The target is molybdopterin synthase subunit MoaD from an unclassified Nocardiopsis: MRVTVHLTSVLRVDAEGATHVPLEVEDGTELRGVLDALAARHPGLDRRIRDEQGALRRYVNVFVDQDECRSVGGLEAPVHDGSDVRLLPSVAGG

The starting binder is a nanobody, numbered sequentially: QVQLQESGGGLVQAGGSLRLSCAASGSISDDDQMGWYRQAPGKQREFVAISYDGLSLYAGSVKGRFTISRDNAKNTVYLQMNSLEPEDTAVYYCNVVQGLGGYWGQGTQVTVSA

In silico complex, binder last:
């Protein structure tokens, strides 16, 4: 199935300037598998998104289509063919 | 540098409504992420809503009750909060992510009484 990851400006520097990353993953892949495929292509990007235990960083909001992932299973959130995955970090004040 | 000024907070009864505003210094475009976060006493700051690239995205706990909108000509983002519950009590922070930087307002207190 095809999944497109969308990157905001603050993340593009870790993805060679890409605004989106098209990925091909197995049917039934969950958000974790999409992020693993993204990390294989852009390893430096993954450090901005997940900690050393592989958990999503608290200041990073990930949307699968219109759903914030934590409301639909976190890293086990279902992903469908043609889904858009949006990575929306905030920078903590301070 | 972007400076942010929130307004519209206050005290409201459960079931009521408030509209928050956040005015940004300088030009804001559709490529800029504008949003709202909140922090209740003793808790970590949490995501509420983001306006980005023509999209309005919400935390699950506020979806259907809160509406984010923006007026780029006024460099302003709004949060319309309806059907308020005591659990919505927090300091609400405006956030802008522009270029490589993230900017925060000072916060506005929202208190929802039973």
């Amino acid at each position: 199935m095809r999944v497109t990851v969308h990157l905001t400006s603050v993340l593009r520097v870790d993805a060679e300037g890409a605004t989106h990353v098209p990925l091909e993953v197995e049917d039934g892949t969950e958000l974790r598998g999409v992020l693993d495929a993204l990390a294989a292509r852009h390893p430096g990007l993954d450090r901005r998104i997940r900690d050393e235990q592989g958990a999503l960083r608290r200041y990073v909001n990930v949307f699968v289509d219109q759903d914030e992932c934590r409301s639909v299973g976190g890293l086990e959130a279902p992903v469908h063919d043609g889904s858009d995955v949006r990575l929306l970090p905030s920078v903590a004040g301070g | 540098q972007v400076q942010l000024q929130e307004s519209g907070g206050g005290l409201v009864q459960a079931g009521g409504s408030l509209r928050l505003s956040c005015a940004a210094s300088g030009s804001i475009s559709d490529d800029d992420q504008m949003g709202w976060y909140r922090q209740a006493p003793g808790k970590q700051r949490e995501f509420v809503a983001i306006s980005y690239d023509g999209l309005s995205l919400y935390a699950g706990s506020v979806k259907g009750r809160f509406t984010i909108s923006r007026d780029n000509a006024k460099n302003t983002v709004y949060l319309q909060m309806n059907s308020l519950e005591p659990e919505d009590t927090a300091v609400y922070y405006c956030n802008v992510v522009q270029g490589l930087g993230g900017y925060w307002g000072q916060g506005t207190q929202v208190t929802v009484s039973a």

All structures and binding effects here are computer predictions rather than measurements.

## Mutant 1

What does I50V+Y52W do in the binder's CDR2? It is predicted to improve binding, and becomes the reference. W52 gives up tyrosine's hydrogen bond to target R12 but spreads beyond T8 and L88 to H6, L7 and R86, while V50 loosens its hold on L88. The broader ring plausibly suits this strand surface.

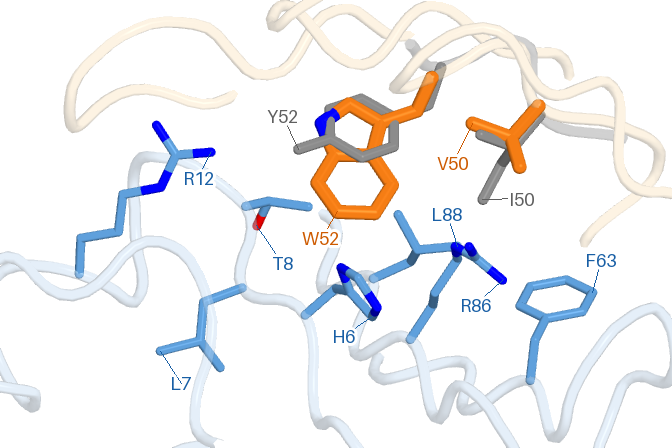
Y52W+I50V near target H6, T8, R86 and L88, with old side chains gray, new ones orange and target residues blue. The close-ups each come from a single predicted structure, whose polar contacts are dashed; the text counts only contacts that most of the models share.

## Mutant 2

Can CDR3 take G99A+G101I? Predicted affinity falls. Binder G99 makes backbone hydrogen bonds to S9 and V10 in the target's helix, whereas neither new residue holds a steady contact. Binder D31 also loses its salt bridge to target R12, suggesting a wider shift.

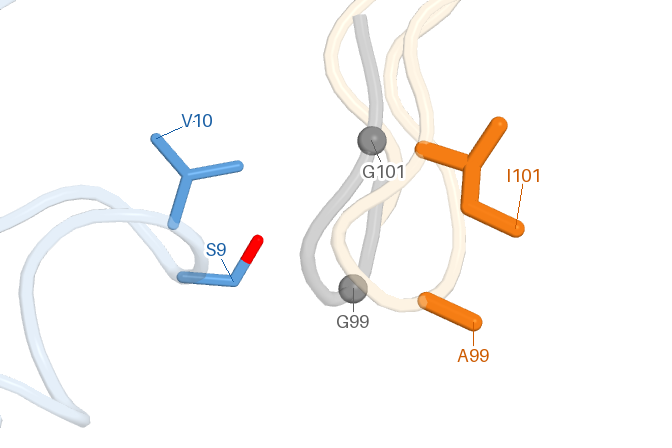
G99A+G101I beside target S9 and V10.

## Mutant 3

What if CDR2 gains charges through W52R+L55E? The predicted effect is strongly negative. No reliable complex emerges, so the new contacts are unknown. Removing the ring over target L88 and the leucine against R86 probably sacrifices too much nonpolar packing.

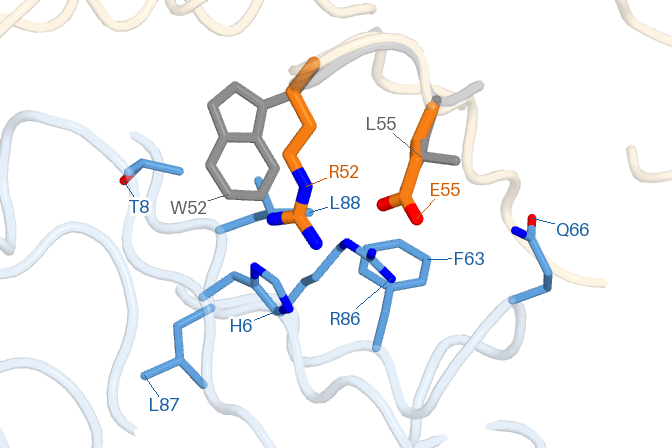
W52R+L55E laid onto the reference pose, near target H6, T8, R86 and L88.

## Mutant 4

How does D53F+G99E fare? It is predicted to be neutral, and the reference stays. CDR2 position 53 has no stable target contact with either residue. E99 loses the backbone bond to target V10 but keeps the one to S9 and rests against that serine, perhaps in compensation.

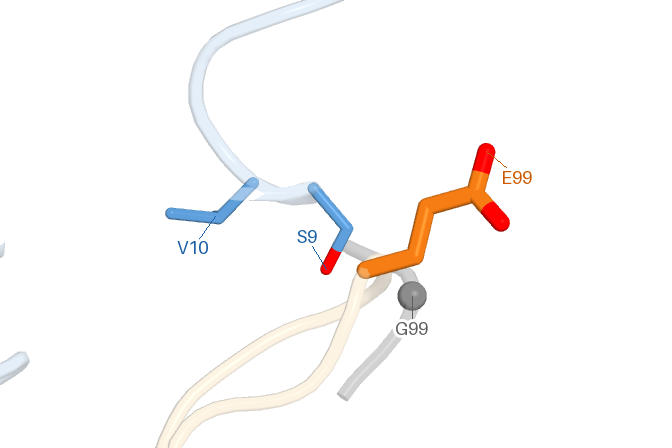
G99E beside target S9 and V10.

## Mutant 5

And D53Y+G102K? This pair is predicted to impair binding. Y53 stays off the target, while K102 in CDR3 presses closer to target V91 than glycine does. Losses elsewhere may outweigh this, including binder G99's bond to V10 and framework W104's packing against S90.

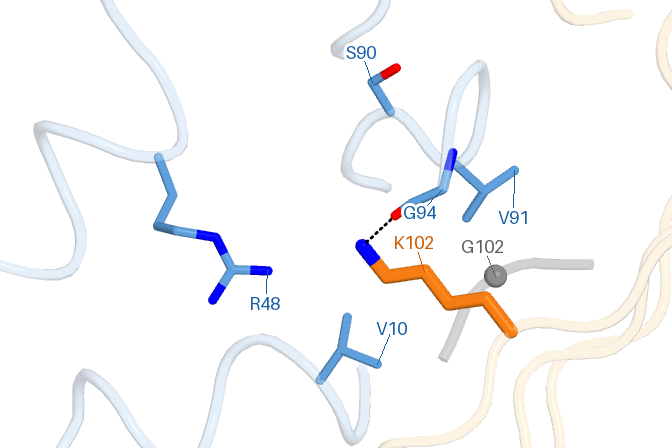
G102K near target S90 and V91.

## Mutant 6

What comes of adding tyrosines with Q33Y+G99Y? Predicted affinity drops. In CDR1, Y33 still meets target L88 but lacks glutamine's hydrogen bond to the P89 backbone. Y99 only skims S9 and V10, so both sites give up polar anchoring.

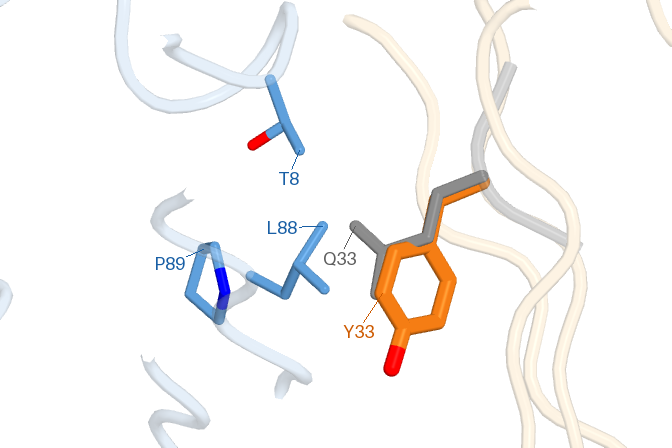
Q33Y near target T8, L88 and P89.

## Mutant 7

How does the interface respond to L57F+G101A? Predicted affinity rises, and this is the new reference. F57 in CDR2 keeps leucine's contacts with target F63 and Q66 and adds R86, while A101 remains peripheral. An aromatic ring can pair well with both phenylalanine and arginine, a likely though unisolated source of the gain.

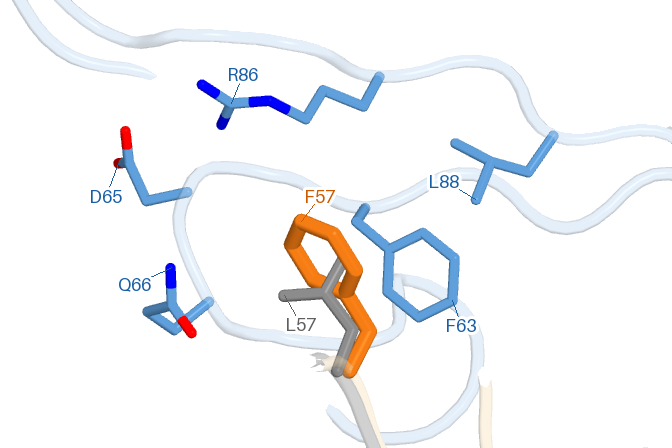
L57F among target F63, Q66 and R86.

## Mutant 8

Does CDR2 accommodate S56K+F57P? The pair is predicted to be highly deleterious, and the binder's placement becomes uncertain. S56 only grazes target Q66, so proline is the likelier cause: it removes the ring against F63 and R86 and constrains the backbone.

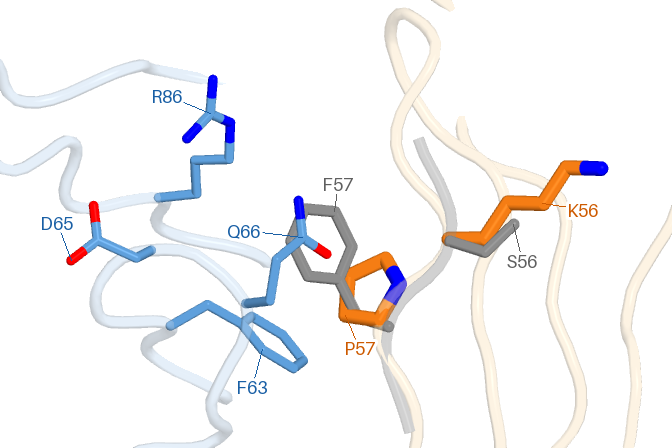
F57P+S56K near target F63, Q66 and R86.

## Mutant 9

What about serines in CDR3, with N95S+A101S? Predicted affinity hardly moves, so the reference is unchanged. Position 95 trades a faint contact with target S90 for one with V91, and S101 drifts from V91. Neither original side chain has much contact to lose in this reference.

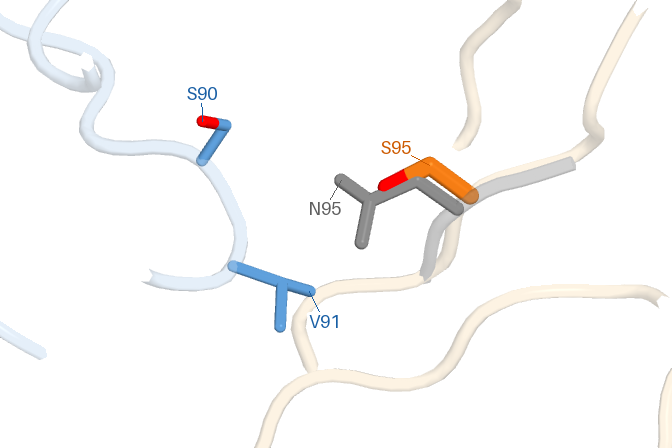
N95S beside target S90 and V91.

## Mutant 10

What follows from Q98K+G102A in CDR3? The predicted effect is positive, and both mutations carry forward. K98, like glutamine, merely brushes target S9, while A102 settles against V91. Its methyl group may supply useful packing without lysine's bulk, although binder G99 loses its bond to V10.

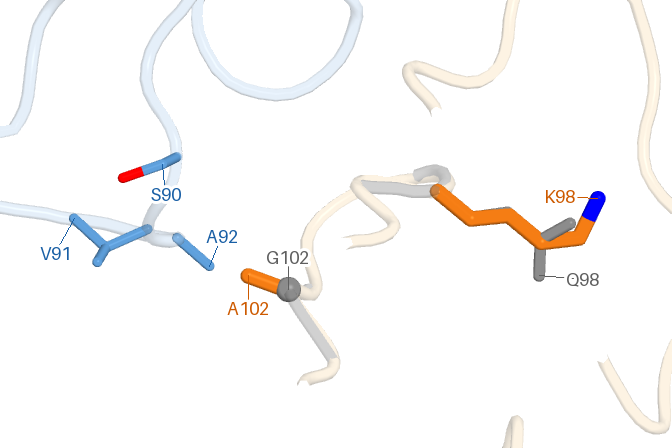
G102A+Q98K with target S90, V91 and A92.

## Mutant 11

Is there room in CDR3 for G99L+L100Y? The mutant is predicted to impair binding. L99 leans on target S9 but forfeits the backbone hydrogen bond, and Y100 leaves V13 for a slight touch on A92. The loop seems less well seated against the target's helix.

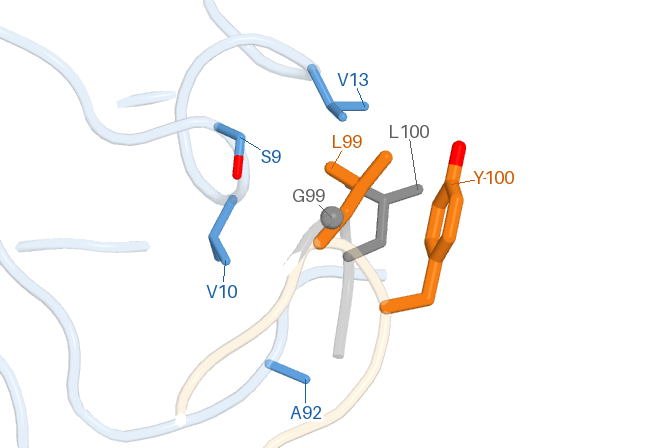
G99L+L100Y near target S9, V13 and A92.

## Mutant 12

What happens with F57W+V97H? Predicted affinity falls sharply. W57 retains target F63 and R86 and reaches Q66, but H97 in CDR3 abandons V10 for P89, keeping S90. Breaking a valine-to-valine contact with a larger, polar ring may be the main cost.

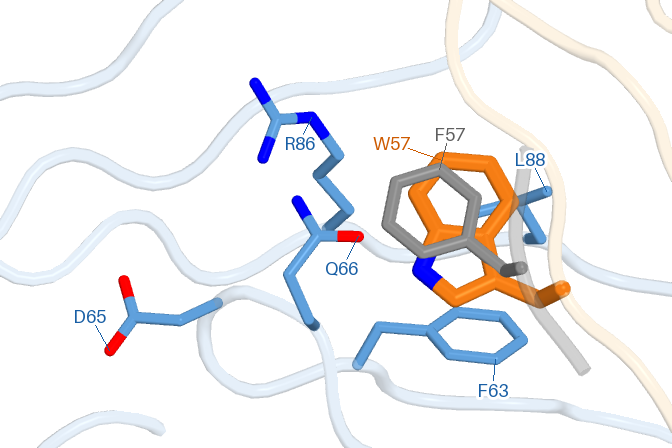
F57W among target F63, Q66 and R86.

## Mutant 13

What if V50I+A101G restores two starting residues? This is predicted to be beneficial, and it replaces the reference. I50 meets target F63 and L88 just as valine does, and G101 stays marginal, so the explanation may lie nearby. Binder F57 now reaches L88, A102 reaches A92, and G99 regains its bond to V10, though a few contacts elsewhere lapse.

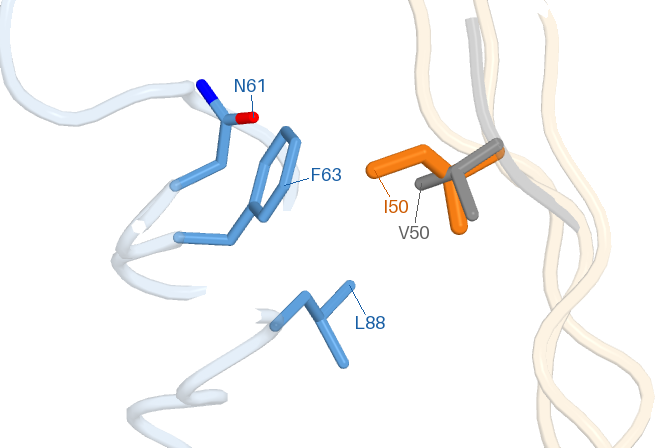
V50I near target N61, F63 and L88.

## Mutant 14

How does Q33W+V97H perform? It is predicted to impair binding severely. W33 covers target T8, L88 and P89 but drops the hydrogen bond to P89's backbone, and H97 again loses V10. That recurrence casts suspicion on histidine, though it never appears alone.

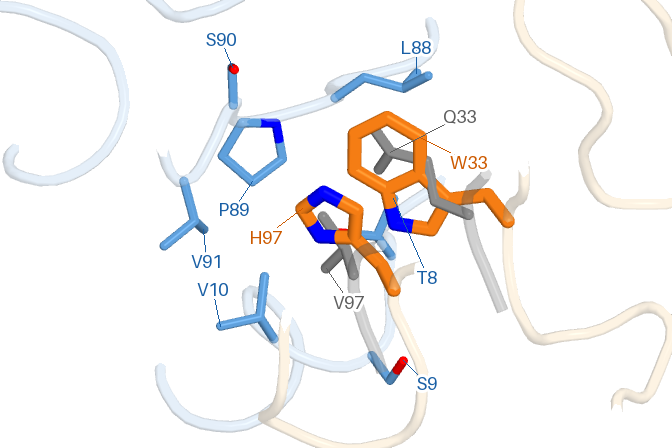
Q33W+V97H near target T8, V10, L88 and P89.

## Mutant 15

What is the effect of S56T+L100Y? The prediction is essentially neutral, and neither mutation is kept. T56 stays at the fringe of target Q66, while Y100 exchanges leucine's packing against V13 for light contacts with V10, V13 and A92. This tolerance hints that G99L is the costlier half of mutant 11.

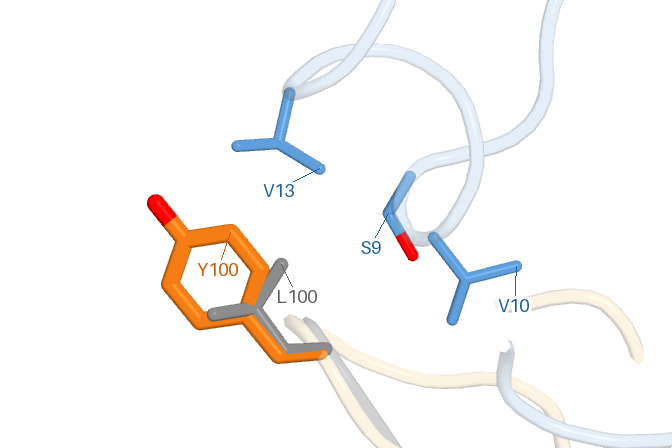
L100Y near target V10 and V13.

## Mutant 16

Where does G99W+L100I lead? The predicted effect is markedly negative. W99 lies against target S9 and keeps that backbone bond, but the bond to V10 goes and I100 disengages from V13. A bulky ring beside a branched residue may distort CDR3.

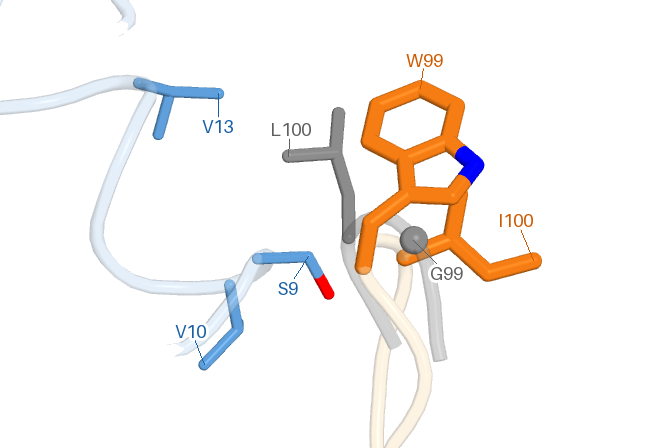
G99W+L100I beside target S9, V10 and V13.

## Mutant 17

What does D31I+G99S bring? Predicted affinity drops steeply. Uncharged I31 in CDR1 cannot keep the salt bridge to target R12, and S99 loses both backbone bonds to the helix. New bonds from binder D32 to target S9 apparently fail to compensate.

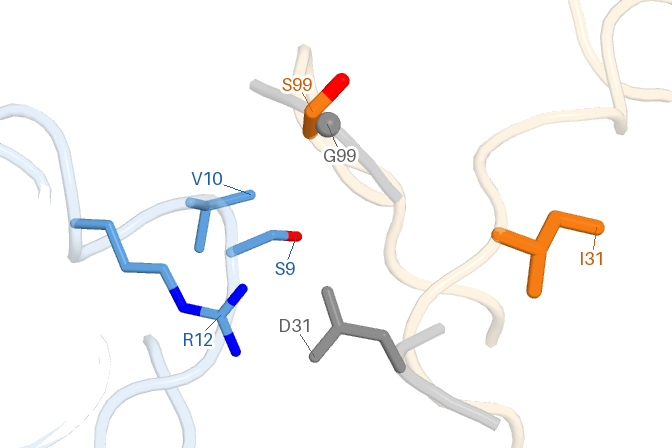
G99S+D31I near target S9, V10 and R12.

## Mutant 18

How does the binder take W52T+N95Y? The combination is predicted to be strongly deleterious, with no dependable binding geometry. Threonine cannot plausibly span tryptophan's patch from target H6 to L88. Tyrosine may also crowd the spot where N95 now hydrogen-bonds to the backbone of target S90.

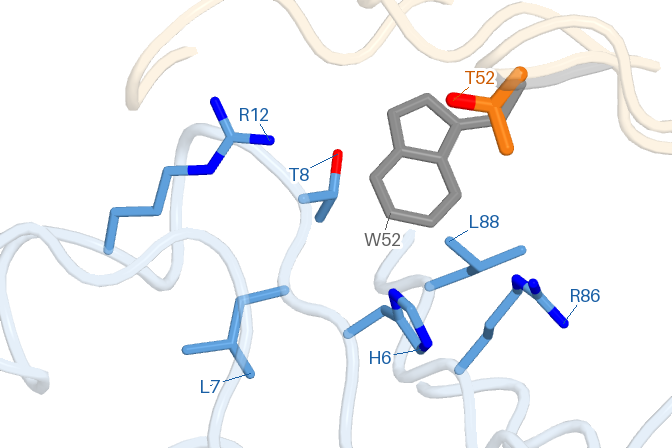
W52T laid onto the reference pose, near target H6, T8, R86 and L88.

## The design and its target

Mutant 13 is the best overall, carrying Y52W+L57F+Q98K+G102A relative to the start. Its predicted binding is far better, and its interface is modelled with confidence.

Its sequence is: QVQLQESGGGLVQAGGSLRLSCAASGSISDDDQMGWYRQAPGKQREFVAISWDGLSFYAGSVKGRFTISRDNAKNTVYLQMNSLEPEDTAVYYCNVVKGLGAYWGQGTQVTVSA

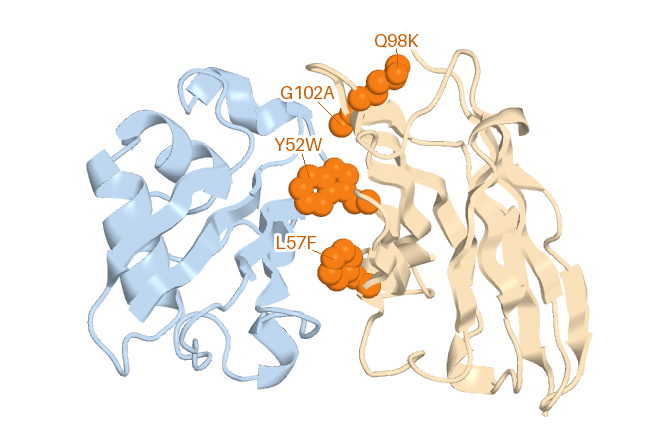
The final complex, with the target pale blue, the binder pale orange and side chains that differ from the start as orange spheres.

Since mutations always come in pairs, individual preferences are inferences. On the target's strands, the predictions favor broad aromatic and nonpolar coverage: binder W52 across H6, L7, R86 and L88, F57 against F63, R86 and L88, and I50 and L55 in support. Framework F47 adds to this patch at target N61 and F63, while Q44 bonds to R58, and Y37 and W104 meet S90, though these framework positions are untested.

Around the target's helix, the predictions favor an acidic binder D31 opposite R12, a compact nonpolar V97 against V10, and G99 with its backbone bonded to S9 and V10. Nearby, Q33 offers a hydrogen bond to target P89's backbone, and a small A102 fits against V91 and A92. Binder positions 53, 56, 95 and 100 each accept some substitution in a neutral pair.

The predictions disfavor charged or small residues at 52, proline at 57, histidine at 97 and aromatics at 33. Replacing G99 is also risky: of the substitutions tried, only glutamate appears in a mutant without a predicted loss of binding.